# Designing a minibinder against a hotdog fold thioesterase

The target is a hotdog fold thioesterase from Actinomycetes.

Target sequence: MPVAGNTQSLGRLHGGATAAFTEALGSWCALIHASTLDKVCAGVDLNITHHRGATDGLLTGTATPVHLGRTITSHEIVVTDEQGRRICTARITNQLIEPR

Starting minibinder: QNEPPEVTADLYPLNDDGDDDVIVLRYEIRLGGRVYVYTIIVERRGGRYEIVDVISDDDDDDDEVLEFALELARAIIEAFN

Computed backbone of the complex, before any changes:
Amino acid sequence: MPVAGNTQSLGRLHGGATAAFTEALGSWCALIHASTLDKVCAGVDLNITHHRGATDGLLTGTATPVHLGRTITSHEIVVTDEQGRRICTARITNQLIEPR
Amino acid sequence: QNEPPEVTADLYPLNDDGDDDVIVLRYEIRLGGRVYVYTIIVERRGGRYEIVDVISDDDDDDDEVLEFALELARAIIEAFN
Repeated sequence: MPVAGNTQSLGRLHGGATAAFTEALGSWCALIHASTLDKVCAGVDLNITHHRGATDGLLTGTATPVHLGRTITSHEIVVTDEQGRRICTARITNQLIEPR
Repeated sequence: QNEPPEVTADLYPLNDDGDDDVIVLRYEIRLGGRVYVYTIIVERRGGRYEIVDVISDDDDDDDEVLEFALELARAIIEAFN
């Protein structure tokens, strides 16, 4: 069954969808660290550079800690496609806060 | 082990009738040396995309990883809405 027209429109992620993906991944990684300190986190800053439009197929997001502090975390997120091409690079900063 | 989580997302729209009413999201989440695979079914209803089903592809499900996969899917489809 041909799906080229519809698949290409949806499989070509626009900048907002990629931003949402990087934000969700980065926030989860920050929460993993925050939980080791019995804290939660809130997003402070997100910087995204879009290098290439995404096509159909697999996207891989990898979040790498840059700084894991008691009050601030920073992660770099890189999204690649099936061919290994870099789709976007993001940096997210979260503030650790006390739960109620 | 200090490896950061790696998430693999694959967007396969199901176009059985030639429009984008059904979207299938497949997430591979790599955490702690494990790989969790979830298939999330998304339908377009009233101009908005909504998650209608989730299927785990292995026997070793984890509730916290599943909830993260759903949060990831929600974040992505809200960007489309």

Every structure and every effect on binding described here is predicted by computation, not measured.

## The binder's first strand and its helix

Q: Step 1 puts arginine in place of Glu6, isoleucine in place of Leu72 and methionine in place of Phe80. In the starting binder, Glu6 on the first strand grazes target Thr62, while on the helix Leu72 rests against target Phe21 and Phe80 against target Leu13 and Ala17. How does the trio fare?

A: It is computed to be unfavorable, so the parent sequence, meaning the best design so far, remains the starting one. The variant has no reliable placement on the target. Reshaping two hydrophobic contacts may spoil their fit, but no single replacement can be blamed.

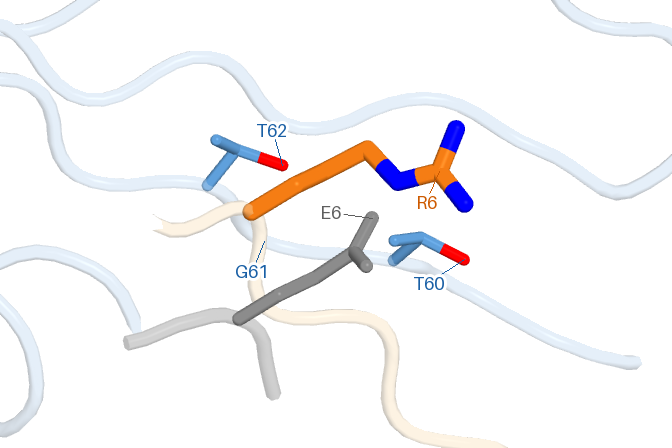
Arginine (orange, new) in place of Glu6 (gray, old), overlaid on the parent's pose, with target Thr60, Gly61 and Thr62 in blue. Only one of the repeated predictions is pictured each time, with dashes for its possible hydrogen bonds; the discussion ignores those that don't recur across predictions.

Q: Step 2 tries asparagine in place of Leu11 and glutamine in place of Asp20, both in binder loops. Leu11 brushes target Gly57, and Asp20 makes no lasting contact. What follows?

A: The pair is computed to be unfavorable and is dropped. No dependable pose emerges. Losing leucine's hydrophobic side chain could be the cost, though this step cannot separate the two replacements.

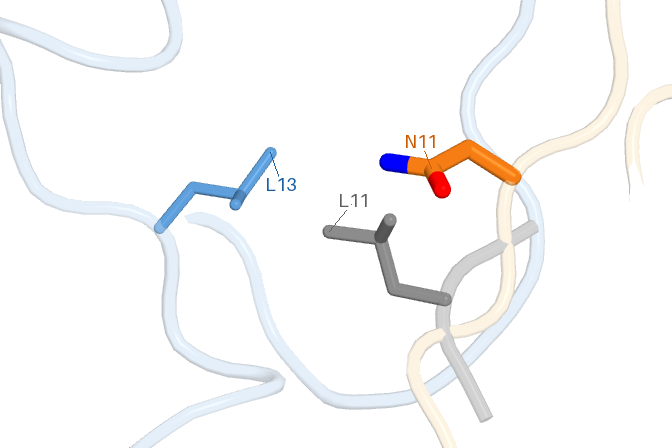
Asparagine in place of Leu11, overlaid on the parent's pose, with target Leu13.

Q: Binder Asp10, at the end of the first strand, lies against target Leu58. What does step 3, glycine in place of Asp10, do?

A: This replacement is computed to be unfavorable and is not kept. The binder's position becomes uncertain. Glycine has no side chain and frees the backbone, which may fray the strand.

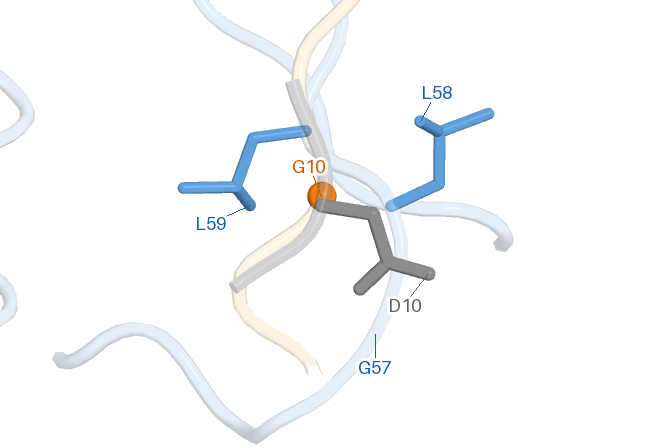
Glycine in place of Asp10, with target Gly57, Leu58 and Leu59.

Q: Step 4 uses glutamate in place of both Asp10 and Leu72, which touch target Leu58 and Phe21 respectively. How does that compare?

A: It is computed to be strongly unfavorable, and the parent sequence stands. There is no trustworthy pose to inspect. Burying a charge against the target's Phe21 ring is a plausible cause, although the longer side chain at binder position 10 may contribute.

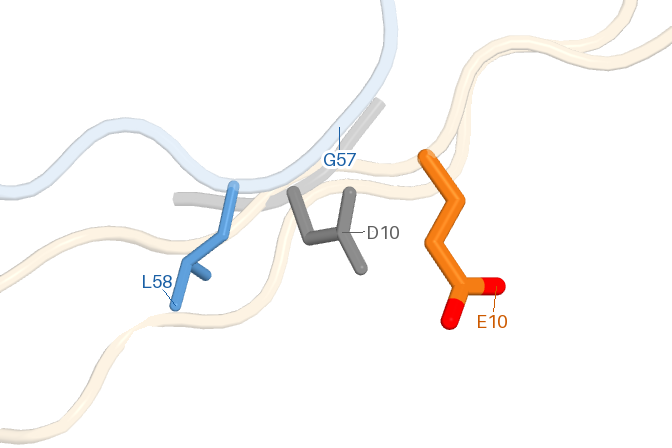
Glutamate in place of Asp10, overlaid on the parent's pose, with target Gly57 and Leu58.

Q: Glu71, on the binder's helix, has no regular contact with the target. What comes of step 5, asparagine in place of Glu71?

A: The change is computed to be favorable, and Asn71 joins the parent sequence. It also stays clear of the target, while binder Asp10 loosens against target Leu58. The contacts do not explain the gain; removing a charge from a very acidic binder may help indirectly.

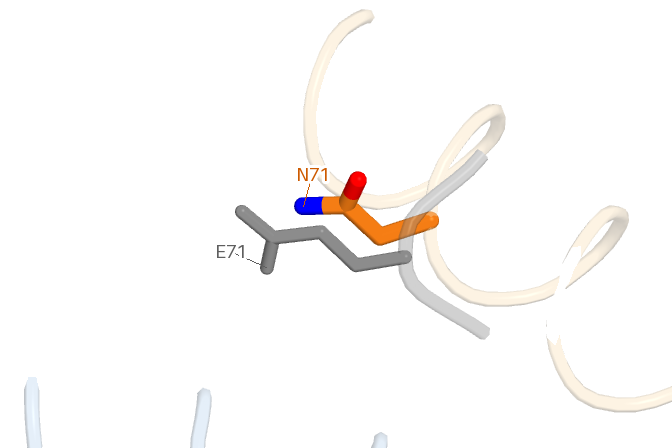
Asparagine in place of Glu71, with no target residue near enough to show.

## The strand's end and the adjoining loop

Q: Step 6 puts tyrosine in place of Leu11, arginine in place of Pro13 and asparagine in place of Gly46, all in binder loops. Leu11 now shares a backbone hydrogen bond with target Gly57 and leans on target Leu59, while the other two lack steady contacts. What is the result?

A: The set is computed to be strongly unfavorable and is discarded. Tyr11 sits against target Leu10 and Leu13, Arg13 skims target Asn6 and Thr7, and binder Leu72 gains target Ala24. These contacts apparently do not repay the lost hold on target Gly57 and Leu59.

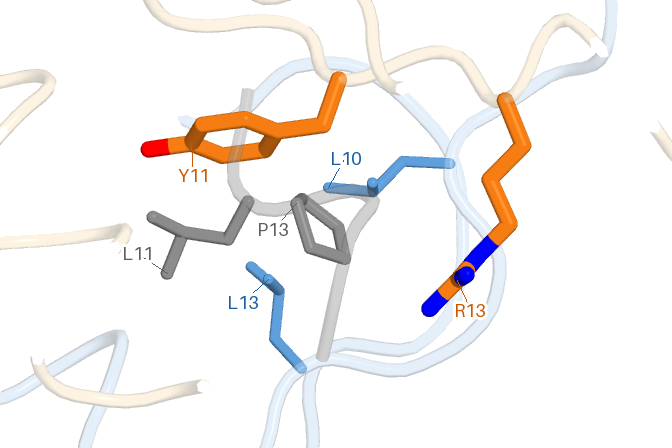
Tyrosine in place of Leu11 and arginine in place of Pro13, with the parent overlaid on the new pose beside target Leu10 and Leu13.

Q: Step 7 isolates arginine in place of Pro13, the binder loop residue with no steady partner. How does it do alone?

A: Alone it is computed to be strongly unfavorable, so proline stays. The variant finds no convincing pose. Proline restricts the backbone and may hold this loop in a useful shape without touching the target.

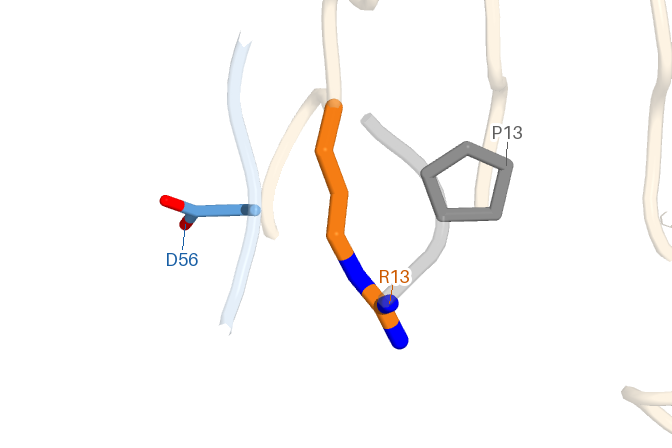
Arginine in place of Pro13, overlaid on the parent's pose, with target Asp56.

Q: Step 8 combines valine in place of Leu11, lysine in place of Leu31 and proline in place of Phe68. Leu11 holds target Gly57 and Leu59, Leu31 on the second strand meets target Trp28, and Phe68 on the helix covers target Ala24, Leu25 and Trp28. What happens?

A: The combination is computed to be strongly unfavorable, and none of it is kept. No reliable complex is predicted. Proline tends to break helices, lysine brings charge to a hydrophobic patch, and valine has less reach than leucine, so any of them could be responsible.

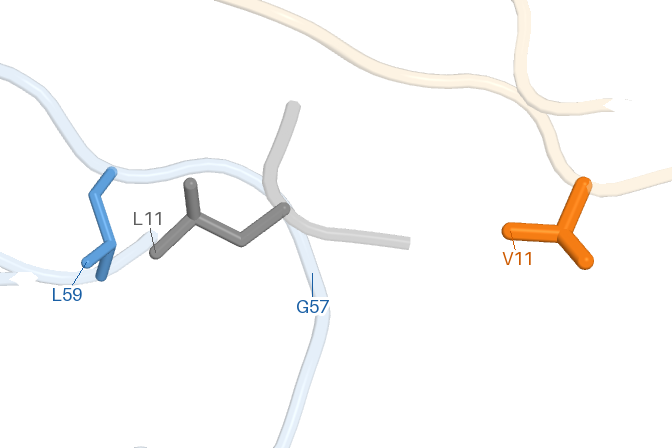
Valine in place of Leu11, overlaid on the parent's pose, with target Gly57 and Leu59.

Q: Step 9 tests only tyrosine in place of Leu11, the binder's link to target Gly57 and Leu59. What is its effect?

A: The effect is computed to be strongly unfavorable, and leucine remains. The pose is unresolved, but the large, polar-tipped ring probably fits poorly where leucine nestles against target Leu59.

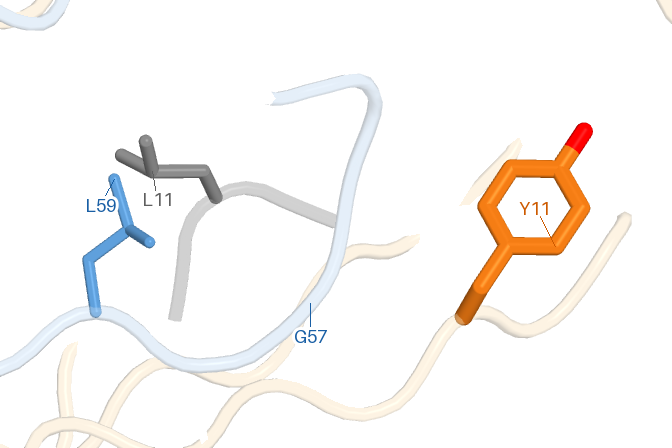
Tyrosine in place of Leu11, overlaid on the parent's pose, with target Gly57 and Leu59.

Q: Step 10 repeats glycine in place of Asp10, now with binder Asn71 present and Asp10 only grazing target Gly57 and Leu58. How does it fare here?

A: Here it is computed to be strongly unfavorable and is again dropped. Gly10 still brushes target Leu58, but binder Leu11 loses target Leu59 and binder Ala79 loses target Ala17. This suggests that a flexible strand end unsettles contacts well beyond its own.

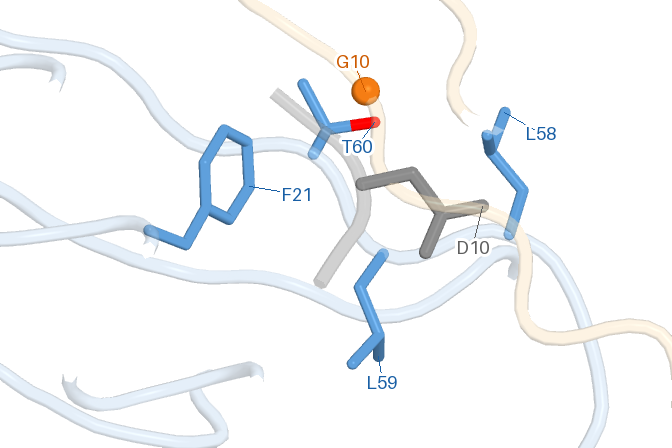
Glycine in place of Asp10, with the parent overlaid on the new pose beside target Phe21, Leu58, Leu59 and Thr60.

Q: Step 11 brings isoleucine in place of Glu6, aspartate in place of Leu14 and arginine in place of Asn15. Glu6 lies against target Thr60 and hydrogen-bonds to target Thr62, while the two loop residues have no lasting contacts. Which way does it go?

A: Together they are computed to be strongly unfavorable, leaving the parent sequence unchanged. Ile6 only skims target Thr60, Gly61 and Thr62, and Arg15 grazes target Asp56. On the binder's helix, Ala79 and Phe80 lose target Ala17, Ile76 gains it, and Phe80 reaches target Arg12. The new loop charges may disturb how the binder sits, but their role is not isolated.

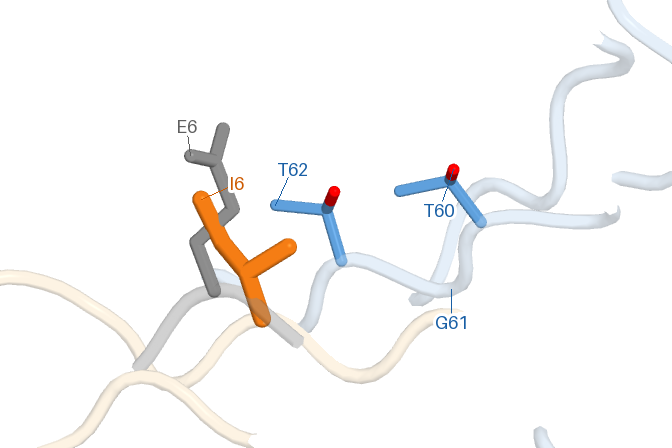
Isoleucine in place of Glu6, with target Thr60, Gly61 and Thr62.

Q: Step 12 pairs glycine in place of Asp10 with tyrosine in place of Leu11, where the binder runs along target Gly57, Leu58 and Leu59. What do they do together?

A: The pairing is computed to be strongly unfavorable and is set aside. No credible pose appears. Any freedom that glycine adds seems not to help accommodate the tyrosine.

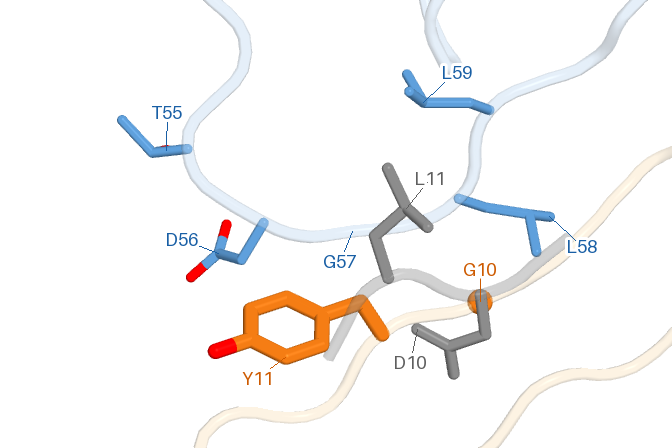
Tyrosine in place of Leu11 and glycine in place of Asp10, overlaid on the parent's pose, with target Thr55 through Leu59.

## Around the target's Phe21 and Trp28

Q: Step 13 puts valine in place of Pro5 and arginine in place of Tyr12. Pro5, on the first strand, touches target Cys29 and shares a backbone hydrogen bond with target Ala63; Tyr12, in the loop, brushes target Gly57. What is the outcome?

A: The pair is computed to be favorable, and both enter the parent sequence. Val5 keeps proline's contacts and adds target Leu25 and Trp28, while Arg12 settles against target Gly57. The pose shifts: binder Pro4, Asp10 and Leu31 gain target Thr64, Leu58 and Ile32 respectively, and binder Leu11 leaves target Leu59. Valine suits both a strand and a hydrophobic surface, which may explain the gain, but arginine could share the credit.

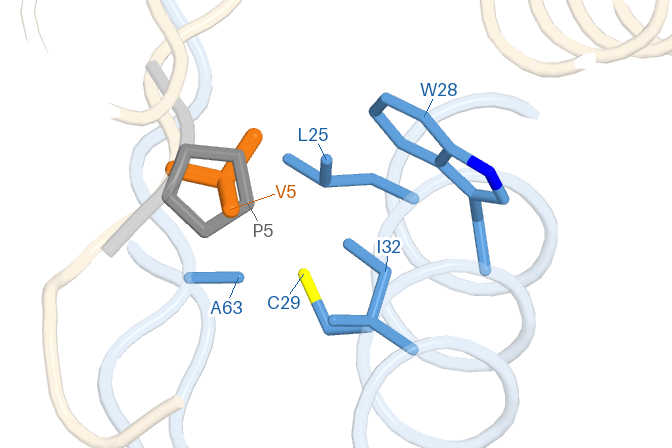
Valine in place of Pro5, with target Leu25, Trp28, Cys29, Ile32 and Ala63.

Q: Val7, on the binder's first strand, presses against target Phe21 and shares a backbone hydrogen bond with target Gly61. What about step 14, arginine in place of Val7?

A: Arginine is computed to be strongly unfavorable, so valine stays. The binder can no longer be placed with confidence. A long, charged side chain aimed at a hydrophobic surface would likely pry the paired strands apart.

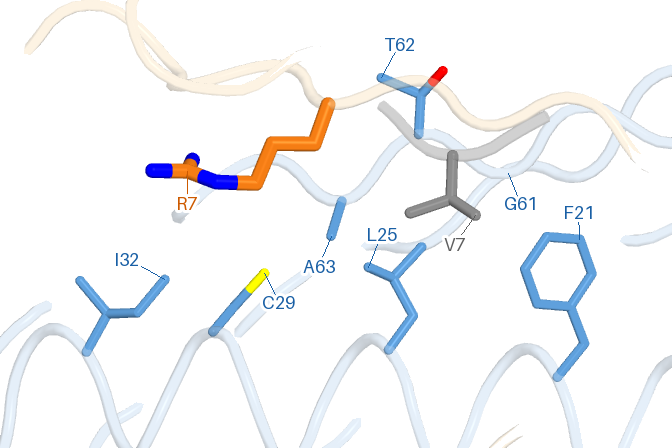
Arginine in place of Val7, overlaid on the parent's pose, with target residues including Phe21, Leu25 and Gly61.

Q: Step 15 has arginine in place of Glu3, methionine in place of Ile76 and valine in place of Phe80. Glu3, in the binder's opening loop, grazes target Pro65; on the helix, Ile76 meets target Phe21 and Phe80 meets target Ala17. How does this variant compare?

A: It is computed to be strongly unfavorable and is not carried forward. Arg3 still grazes target Pro65. Met76 trades target Phe21 for Leu13, Ala17 and Ala20, and Val80 lies on target Arg12 and Leu13. Binder Pro13, Tyr49 and Phe68 gain contacts, but Leu11 loses its backbone bond to target Gly57, Leu31 loses target Ile32, and Ala79 loses target Ala17. The altered helix may draw the binder into a poorer position.

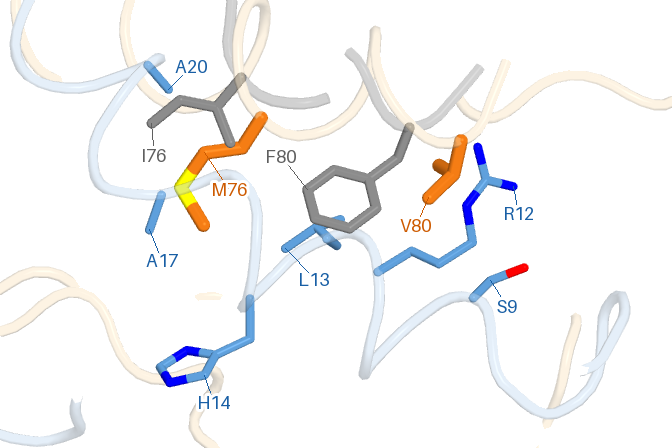
Methionine in place of Ile76 and valine in place of Phe80, with the parent overlaid on the new pose near target Arg12, Leu13, Ala17 and Ala20.

Q: Step 16 puts isoleucine in place of Glu6, asparagine in place of Gly46 and valine in place of Ile76. Glu6 rests on target Thr60, Gly46 has no steady partner, and Ile76 touches target Phe21. What results?

A: This set is computed to be favorable, and all three are kept. Ile6 lies against target Thr62, Val76 retains target Phe21, and Asn46 stays off the interface, while binder Pro4 loses target Thr64. Isoleucine may suit the strand, but it and Asn46 each appear in an earlier unfavorable set, so the accompanying replacements seem to matter and none earns sole credit.

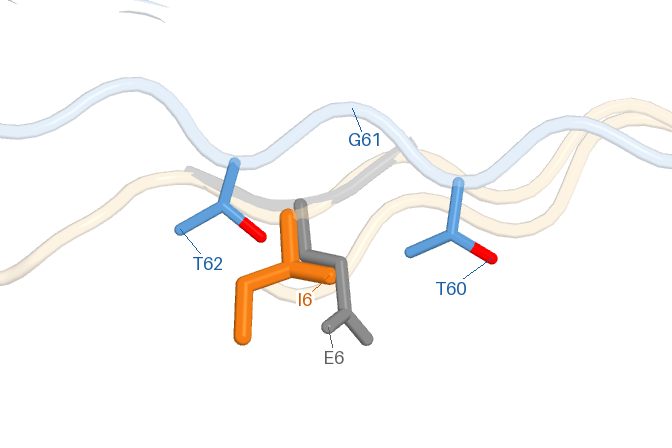
Isoleucine in place of Glu6, beside target Thr60, Gly61 and Thr62.

## The whole interface

The best design comes from step 16 and carries Val5, Ile6, Arg12, Asn46, Asn71 and Val76. Relative to the start, it is computed to be strongly favorable, and its interface is predicted with confidence.

Final minibinder: QNEPVIVTADLRPLNDDGDDDVIVLRYEIRLGGRVYVYTIIVERRNGRYEIVDVISDDDDDDDEVLEFALNLARAVIEAFN

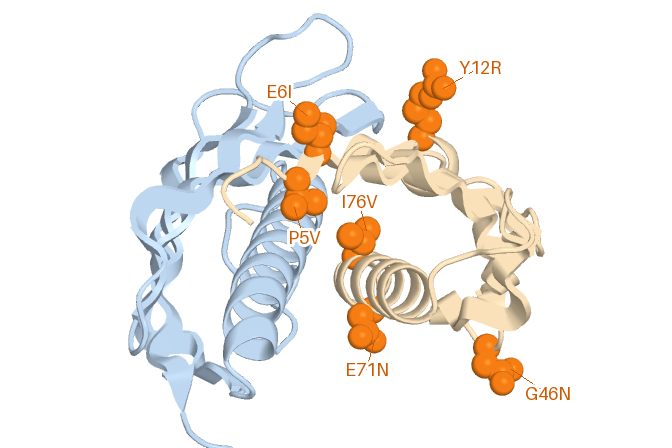
The final complex, with the target in pale blue, the binder in pale orange and the side chains that differ from the start as orange spheres.

The predictions favor a binder that lays a strand alongside the target's own. Binder Val5, Val7, Ala9 and the loop residue Leu11 form backbone hydrogen bonds with target Ala63, Gly61, Leu59 and Gly57 respectively. Compact hydrophobic side chains suit the face turned toward the target's helix, with Val5 against target Trp28 and Cys29, and Val7 and Ala9 against target Phe21. On the other face, binder Ile6, Thr8 and Asp10 meet the target's row of Thr62, Thr60 and Leu58.

They also favor hydrophobic cover for that helix. Binder Ile29, Leu31, Val65 and Phe68 surround target Trp28, binder Leu72 and Val76 meet target Phe21, and binder Ala79 and Phe80 reach target Ala17. None of these is varied alone, so their individual needs are less certain. At the rim, polar binder residues Gln1 and Asn15 hydrogen-bond to target His33 and His14. Away from the contacts, asparagine is preferred to glutamate at binder position 71.

The clearest things to avoid in the binder, by these predictions, are arginine in place of Val7 or Pro13, glycine in place of Asp10 and tyrosine in place of Leu11. Charges at positions 31 and 72 and proline at 68 also look risky, though that evidence comes only from combined replacements.